# Mutating a nanobody against a Steroidobacteraceae ester cyclase

The starting design is a nanobody (VHH) modelled against an ester cyclase from Steroidobacteraceae, with all of its CDRs in contact. Every structure and binding outcome here comes from computation, not measurement.

Target sequence: MKQSVDVLFDSLASAWNSQNLDALCALFTPDCTYIDLAFNVTSRGHAGLRDFARHVYATLPNFYLQFPVRFGSGNQAASEWIITGTWRGDFEGADCTGRATRFTGLSRYELVDDKIRLNLDCWDFLALAKVLRPGAKVAFEPM

Starting nanobody: EVQLVESGGGLVQAGGSLRLSCVASGITIRGRSMAWYRQPPGNERDWVATILPFITFYADSVKGRFTVSRDNAKNTLYLQMNSLEPEDTATYYCWDNLSDIWGQGTLVTVSS

Predicted starting complex, target first:
């Protein structure tokens, strides 16, 4: 339902933006899986989710998340999101502290009893790299 | 089967340095999220450092003293530990995020 989807994404944005980890975890099942494909990180359960969120906030202390596009059908949901913030710390061996960032992505969600069991983030890592290291080249090592 | 084998632990004087190695088999470590943890005697396992493809993170207690790195050709994760303190005494564990597999650990003892 569109109204149920809006409650979900409003709550998710509120929890992330307030940096209230208890509120964030309450939106997820205890056995949740949170996957960020760009960072190549899988976070398991509420403990894993807390650790992931802490790493995110460490790099973006003024993290701000918006969901301009939202979909839902049954126990599946999807979103387009925008994250803004000011980077703190190194990136690719260079200090990028203070650089304004804005990047977008898509996510897919699986729900159980109106809680998120699976959150899968997909976004363009090079878009972030271009903002943090303009003019730098990013090479992938051979597999 | 995925295996992680740590080595390089031992007895060292305070102020000294050690490099720990974690050799992986059954996976290719390139581009994976991996971490070092440590368990001080009689205490819970504590997070030490995490390596992602392009970013590293460190616990406040080791920041500036420890460096995590990897050698993809050797399929090995490293932890370079400098300016060691007695409080760094622990069994150090390597962890692979995707497989959720831990190594057996390597003991580091820092004497005053």
């Amino acid at each position: 339902m569109k109204q149920s989807v809006d409650v979900l994404f409003d709550s998710l944005a509120s929890a992330w933006n307030s940096q209230n980890l208890d509120a964030l975890c309450a939106l997820f099942t205890p056995d949740c899986t949170y996957i960020d494909l760009a960072f190549n990180v899988t976070s398991r359960g509420h403990a894993g989710l807390r650790d992931f969120a802490r790493h995110v906030y460490a790099t973006l202390p003024n993290f701000y998340l918006q969901f301009p596009v939202r979909f839902g059908s049954g126990n599946q949901a999807a979103s387009e999101w925008i994250i803004t913030g000011t980077w703190r710390g190194d990136f690719e061996g260079a200090d990028c502290t203070g650089r304004a960032t804005r990047f977008t992505g898509l996510s897919r969600y699986e729900l159980v009893d109106d809680k998120i069991r699976l959150n899968l983030d997909c976004w363009d890592f090079l878009a972030l790299a271009k903002v943090l290291r303009p003019g730098a080249k990013v090479a992938f090592e051979p597999m | 089967e995925v295996q992680l084998v740590e080595s390089g632990g031992g007895l060292v004087q305070a102020g000294g340095s050690l490099r720990l190695s974690c050799v992986a088999s059954g996976i290719t470590i390139r581009g994976r999220s991996m971490a070092w943890y440590r368990q001080p005697p009689g205490n819970e396992r504590d997070w030490v450092a995490t390596i992602l493809p392009f970013i590293t993170f460190y616990a406040d207690s080791v920041k500036g003293r420890f460096t995590v790195s990897r050698d993809n050709a050797k399929n090995t994760l490293y932890l370079q530990m400098n300016s060691l303190e007695p409080e760094d005494t622990a069994t150090y564990y390597c962890w692979d995020n995707l497989s959720d597999i831990w190594g057996q650990g390597t003991l580091v003892t820092v004497s005053s």

Numbering runs sequentially along each chain, without an antibody scheme. In CDR1, R30 forms a salt bridge with target E141, and the G31 backbone hydrogen-bonds to target N40. CDR2 covers a largely aromatic surface: L52 lies against target F39 and V41, F54 against F91, E92 and F125, I55 against F39, W87 and F91, and F57 against helical H55 and T59. In CDR3, N97, L98 and D100 follow the target strand from V41 to R44.

Each mutant is compared with the baseline, the best design up to that point.

## 1. D100Q

With D100Q introduced, predicted affinity falls sharply. Binder D100 sits against target R44, and the mutant finds no reliable docking position. Removing a negative charge beside an arginine is a plausible cause, though there are no new contacts to inspect.

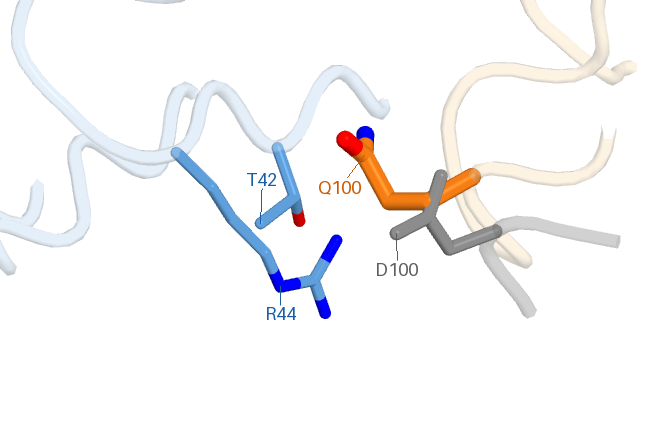
D100Q near target T42 and R44, with the old side chain gray, the new one orange and target residues blue. Here and below, any dashes link polar atoms that lie close in one sampled model; the text follows the consensus of the predictions, so the two can differ.

## 2. L98K

The computed consequence of L98K is stronger binding, and it becomes the baseline. Lysine keeps leucine's backbone hydrogen bond to target R44, while binder L52 loses touch with target V41. These contacts do not explain the gain. Perhaps a polar side chain simply suits this CDR3 position better.

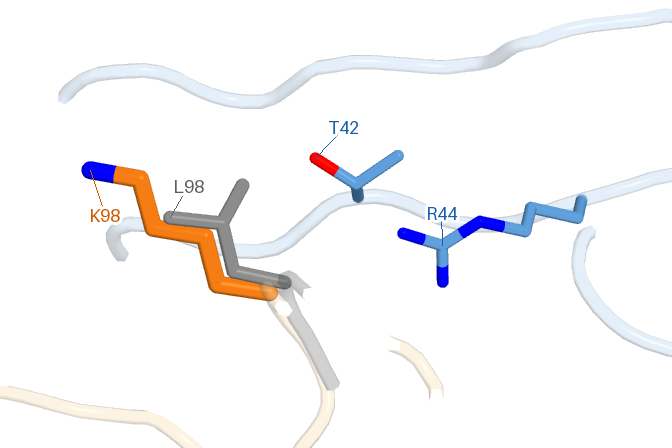
L98K with target T42 and R44.

## 3. F54G

According to the prediction, the F54G mutant binds better than the baseline, so it is carried forward. The ring's contacts with target F91, E92 and F125 disappear, but the main-chain hydrogen bond to E92 survives. Binder P53 now meets target F39 and F125, and L52 regains V41. Removing the ring seems to let its neighbours settle closer.

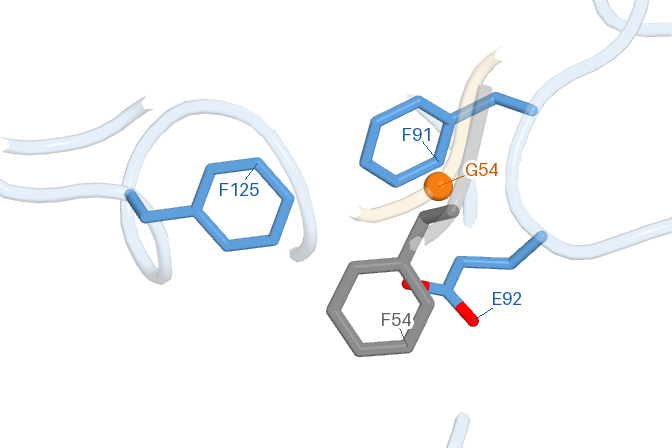
F54G with target F91, E92 and F125.

## 4. I55N

Due to I55N, the modelled interaction weakens, and the baseline stays. Isoleucine nestles among target F39, W87 and F91. Asparagine gives up those contacts and hydrogen-bonds to the target D90 backbone, while binder G54 adds a bond to E92. The polar gains apparently cannot repay the lost hydrophobic packing.

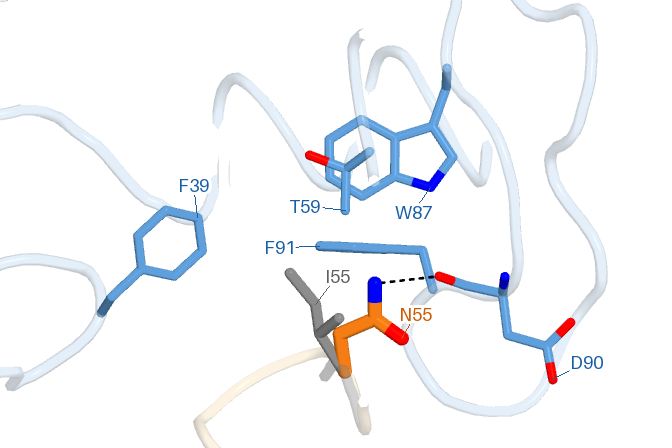
I55N with target F39, T59, W87, D90 and F91.

## 5. K98Q

With K98Q introduced, predicted affinity holds about steady, and lysine is retained. Glutamine makes the same backbone hydrogen bond to target R44. This suggests that lysine's advantage over leucine does not depend on its charge.

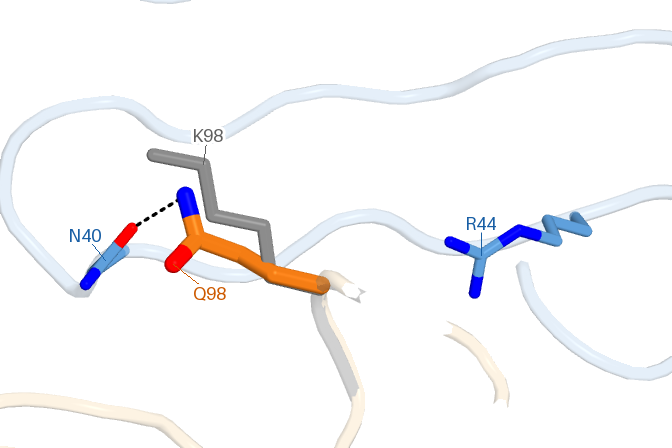
K98Q with target N40 and R44.

## 6. S33I

The predicted consequence of S33I is much weaker binding, so serine stays. This CDR1 residue only grazes target N40 and V41, yet the isoleucine mutant cannot be placed with confidence. There may be too little room for a larger, branched side chain.

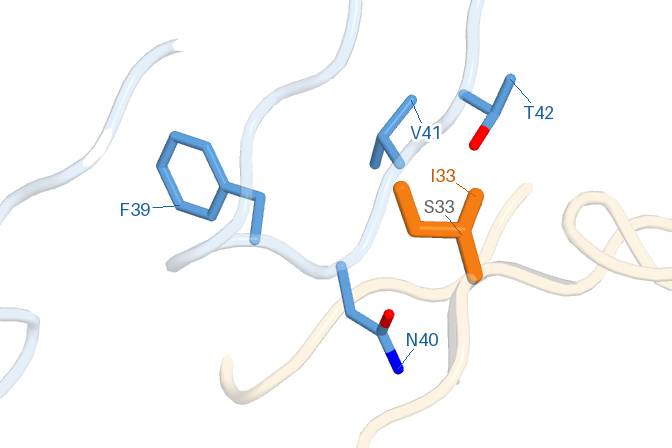
S33I laid onto the earlier design's pose, with target F39, N40, V41 and T42.

## 7. G31Y

The G31Y mutant is predicted to bind much like the baseline and is not adopted. The backbone hydrogen bond to target N40 persists, and both the tyrosine and binder T28 reach M143. That is the last residue of the target chain shown, and it may be too mobile to offer much.

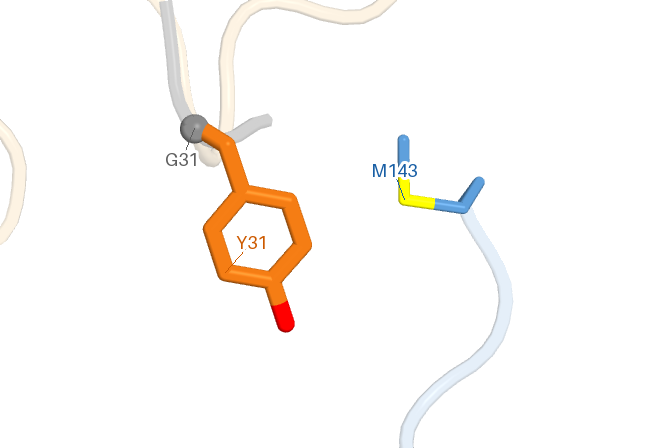
G31Y with target M143.

## 8. P53L

P53L undermines the computed interaction, so proline remains. Leucine touches the same target residues, F39 and F125, but binder I55 loses its contact with F39. Proline's compact, rigid ring probably helps shape CDR2 so that its neighbours fit.

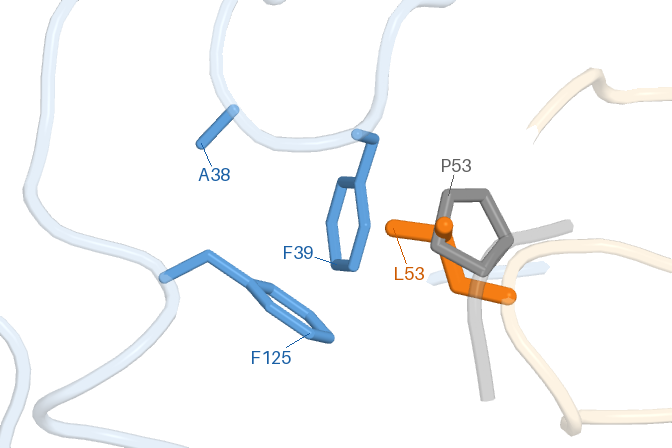
P53L with target A38, F39 and F125.

## 9. D100Q

With D100Q introduced again, now alongside K98 and G54, predicted affinity drops steeply, and aspartate is kept. Glutamine still rests against target R44, but the backbones of binder N97 and K98 lose their hydrogen bonds to it. The carboxylate may hold the arginine where CDR3 can engage it, which would fit the first mutant too.

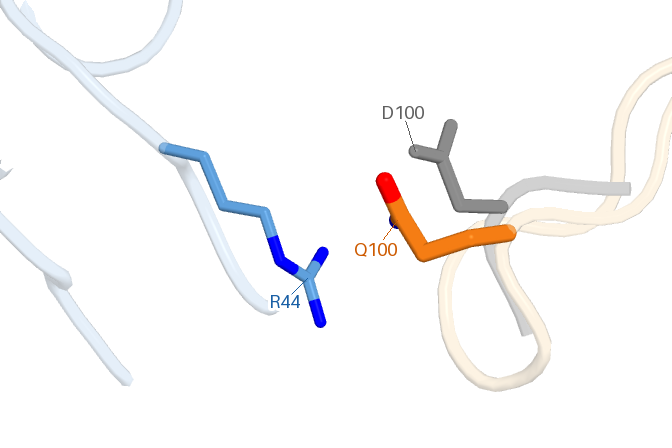
D100Q with target R44.

## 10. F57Y

The modelled consequence of F57Y is far weaker binding, and the baseline stands. Phenylalanine lies along target H55, A58 and T59 in the baseline. Tyrosine keeps only H55, and binder L52 slips off target V41. The added hydroxyl seems hard to accommodate against this helix.

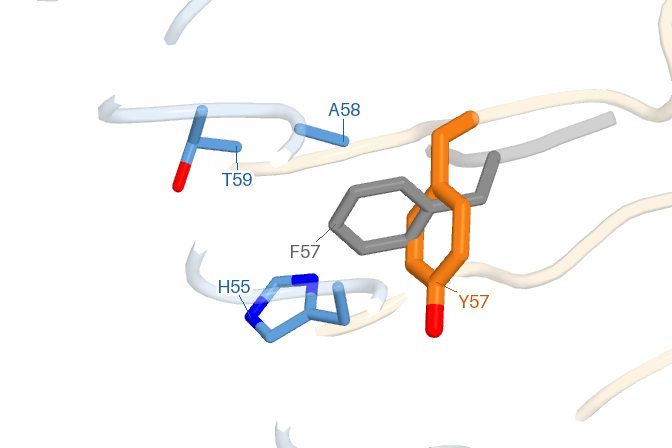
F57Y with target H55, A58 and T59.

## 11. I55G

According to the prediction, the I55G mutant binds far worse than the baseline and is set aside. Glycine abandons target F39, W87 and F91 and merely brushes E92. Binder W47 also loses target H55, and L52 loses V41, suggesting that isoleucine steadies the wider interface.

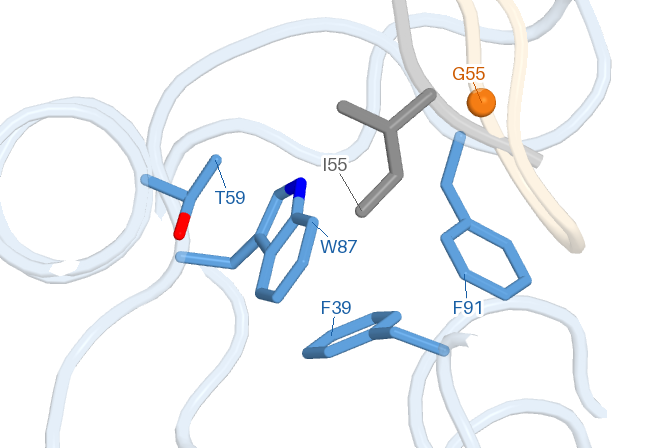
I55G with target F39, T59, W87 and F91.

## 12. S33F

Due to S33F, the predicted interaction is badly weakened, and serine again stays. Phenylalanine makes firmer contact with target V41, but binder L52 loses F39 and V41, and W47 loses H55. As with isoleucine, bulk here probably pushes the surfaces apart.

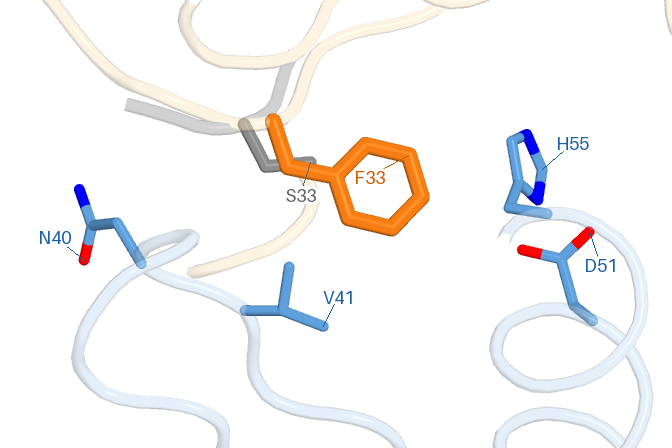
S33F with target N40, V41, D51 and H55.

## 13. G54Y

With G54Y introduced, computed affinity falls, so glycine is kept. Tyrosine preserves the main-chain bond to target E92 and restores the ring contacts with F91, E92 and F125, but binder P53 loses F39 and F125. This mirrors F54G: an aromatic ring here appears to cost its neighbour more than it contributes.

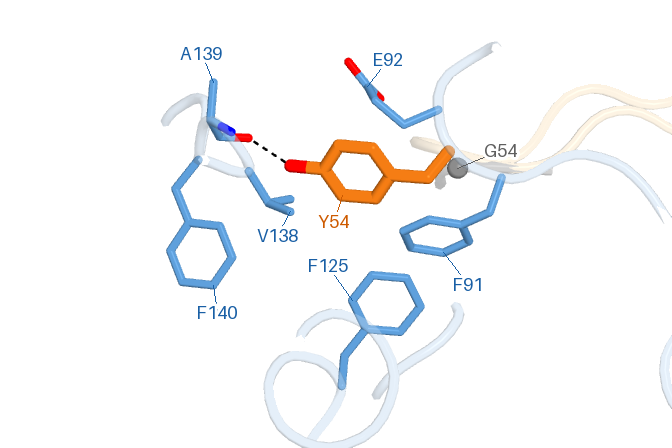
G54Y with target F91, E92, F125, V138, A139 and F140.

## 14. L52W

The predicted consequence of L52W is much stronger binding, making it the new baseline. Tryptophan keeps leucine's contacts with target F39 and V41 and extends to target F52 and H55. The broad indole likely fills space between strand and helix that leucine leaves open.

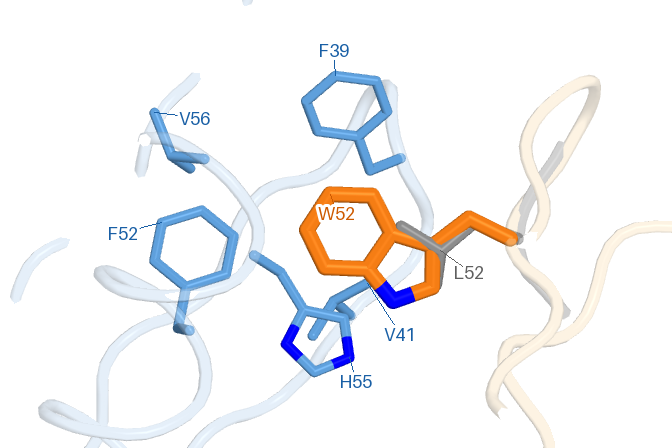
L52W with target F39, V41, F52, H55 and V56.

## 15. I55G

Made on the W52 background, the I55G mutant is predicted to bind far worse than the baseline and is dropped. The contacts with target F39, W87 and F91 vanish, and glycine forms no lasting replacement. The nearby tryptophan apparently cannot compensate for the missing isoleucine.

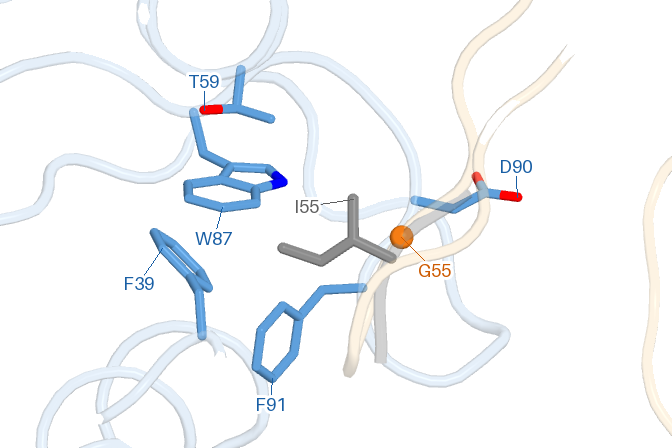
I55G with target F39, T59, W87, D90 and F91.

## The final design

The best design carries L52W, F54G and L98K. It is predicted to bind far better than the starting nanobody, with a confidently modelled interface.

Final nanobody: EVQLVESGGGLVQAGGSLRLSCVASGITIRGRSMAWYRQPPGNERDWVATIWPGITFYADSVKGRFTVSRDNAKNTLYLQMNSLEPEDTATYYCWDNKSDIWGQGTLVTVSS

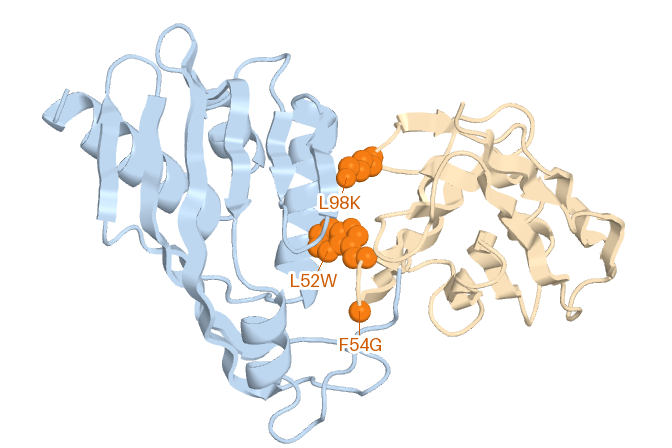
The whole final complex, with the target pale blue, the binder pale orange and side chains that differ from the start as orange spheres.

## What this target wants

The predictions favor a closely fitted, hydrophobic CDR2. Binder W52 spans target F39, V41, F52 and H55, while P53 sits against F39 and F125. I55 supplies nonpolar bulk among target F39, W87 and F91, and F57 lies along the helix, where binder W47 and T50 also meet H55. Glycine at binder position 54 keeps the main-chain bond to target E92 and seems to leave P53 room.

Around this core, they favor aspartate at binder position 100 beside target R44, and lysine or glutamine at 98. The final model also retains binder R30's salt bridge to E141 and N97's hydrogen bonds to T42 and R44, though neither residue is mutated here.

The predictions argue against bulk at binder position 33, leucine at 53, an aromatic ring at 54, asparagine or glycine at 55, tyrosine at 57 and glutamine at 100. Reaching for target M143 brings no clear benefit. A larger side chain is favored where it adds packing within the core without displacing its neighbours.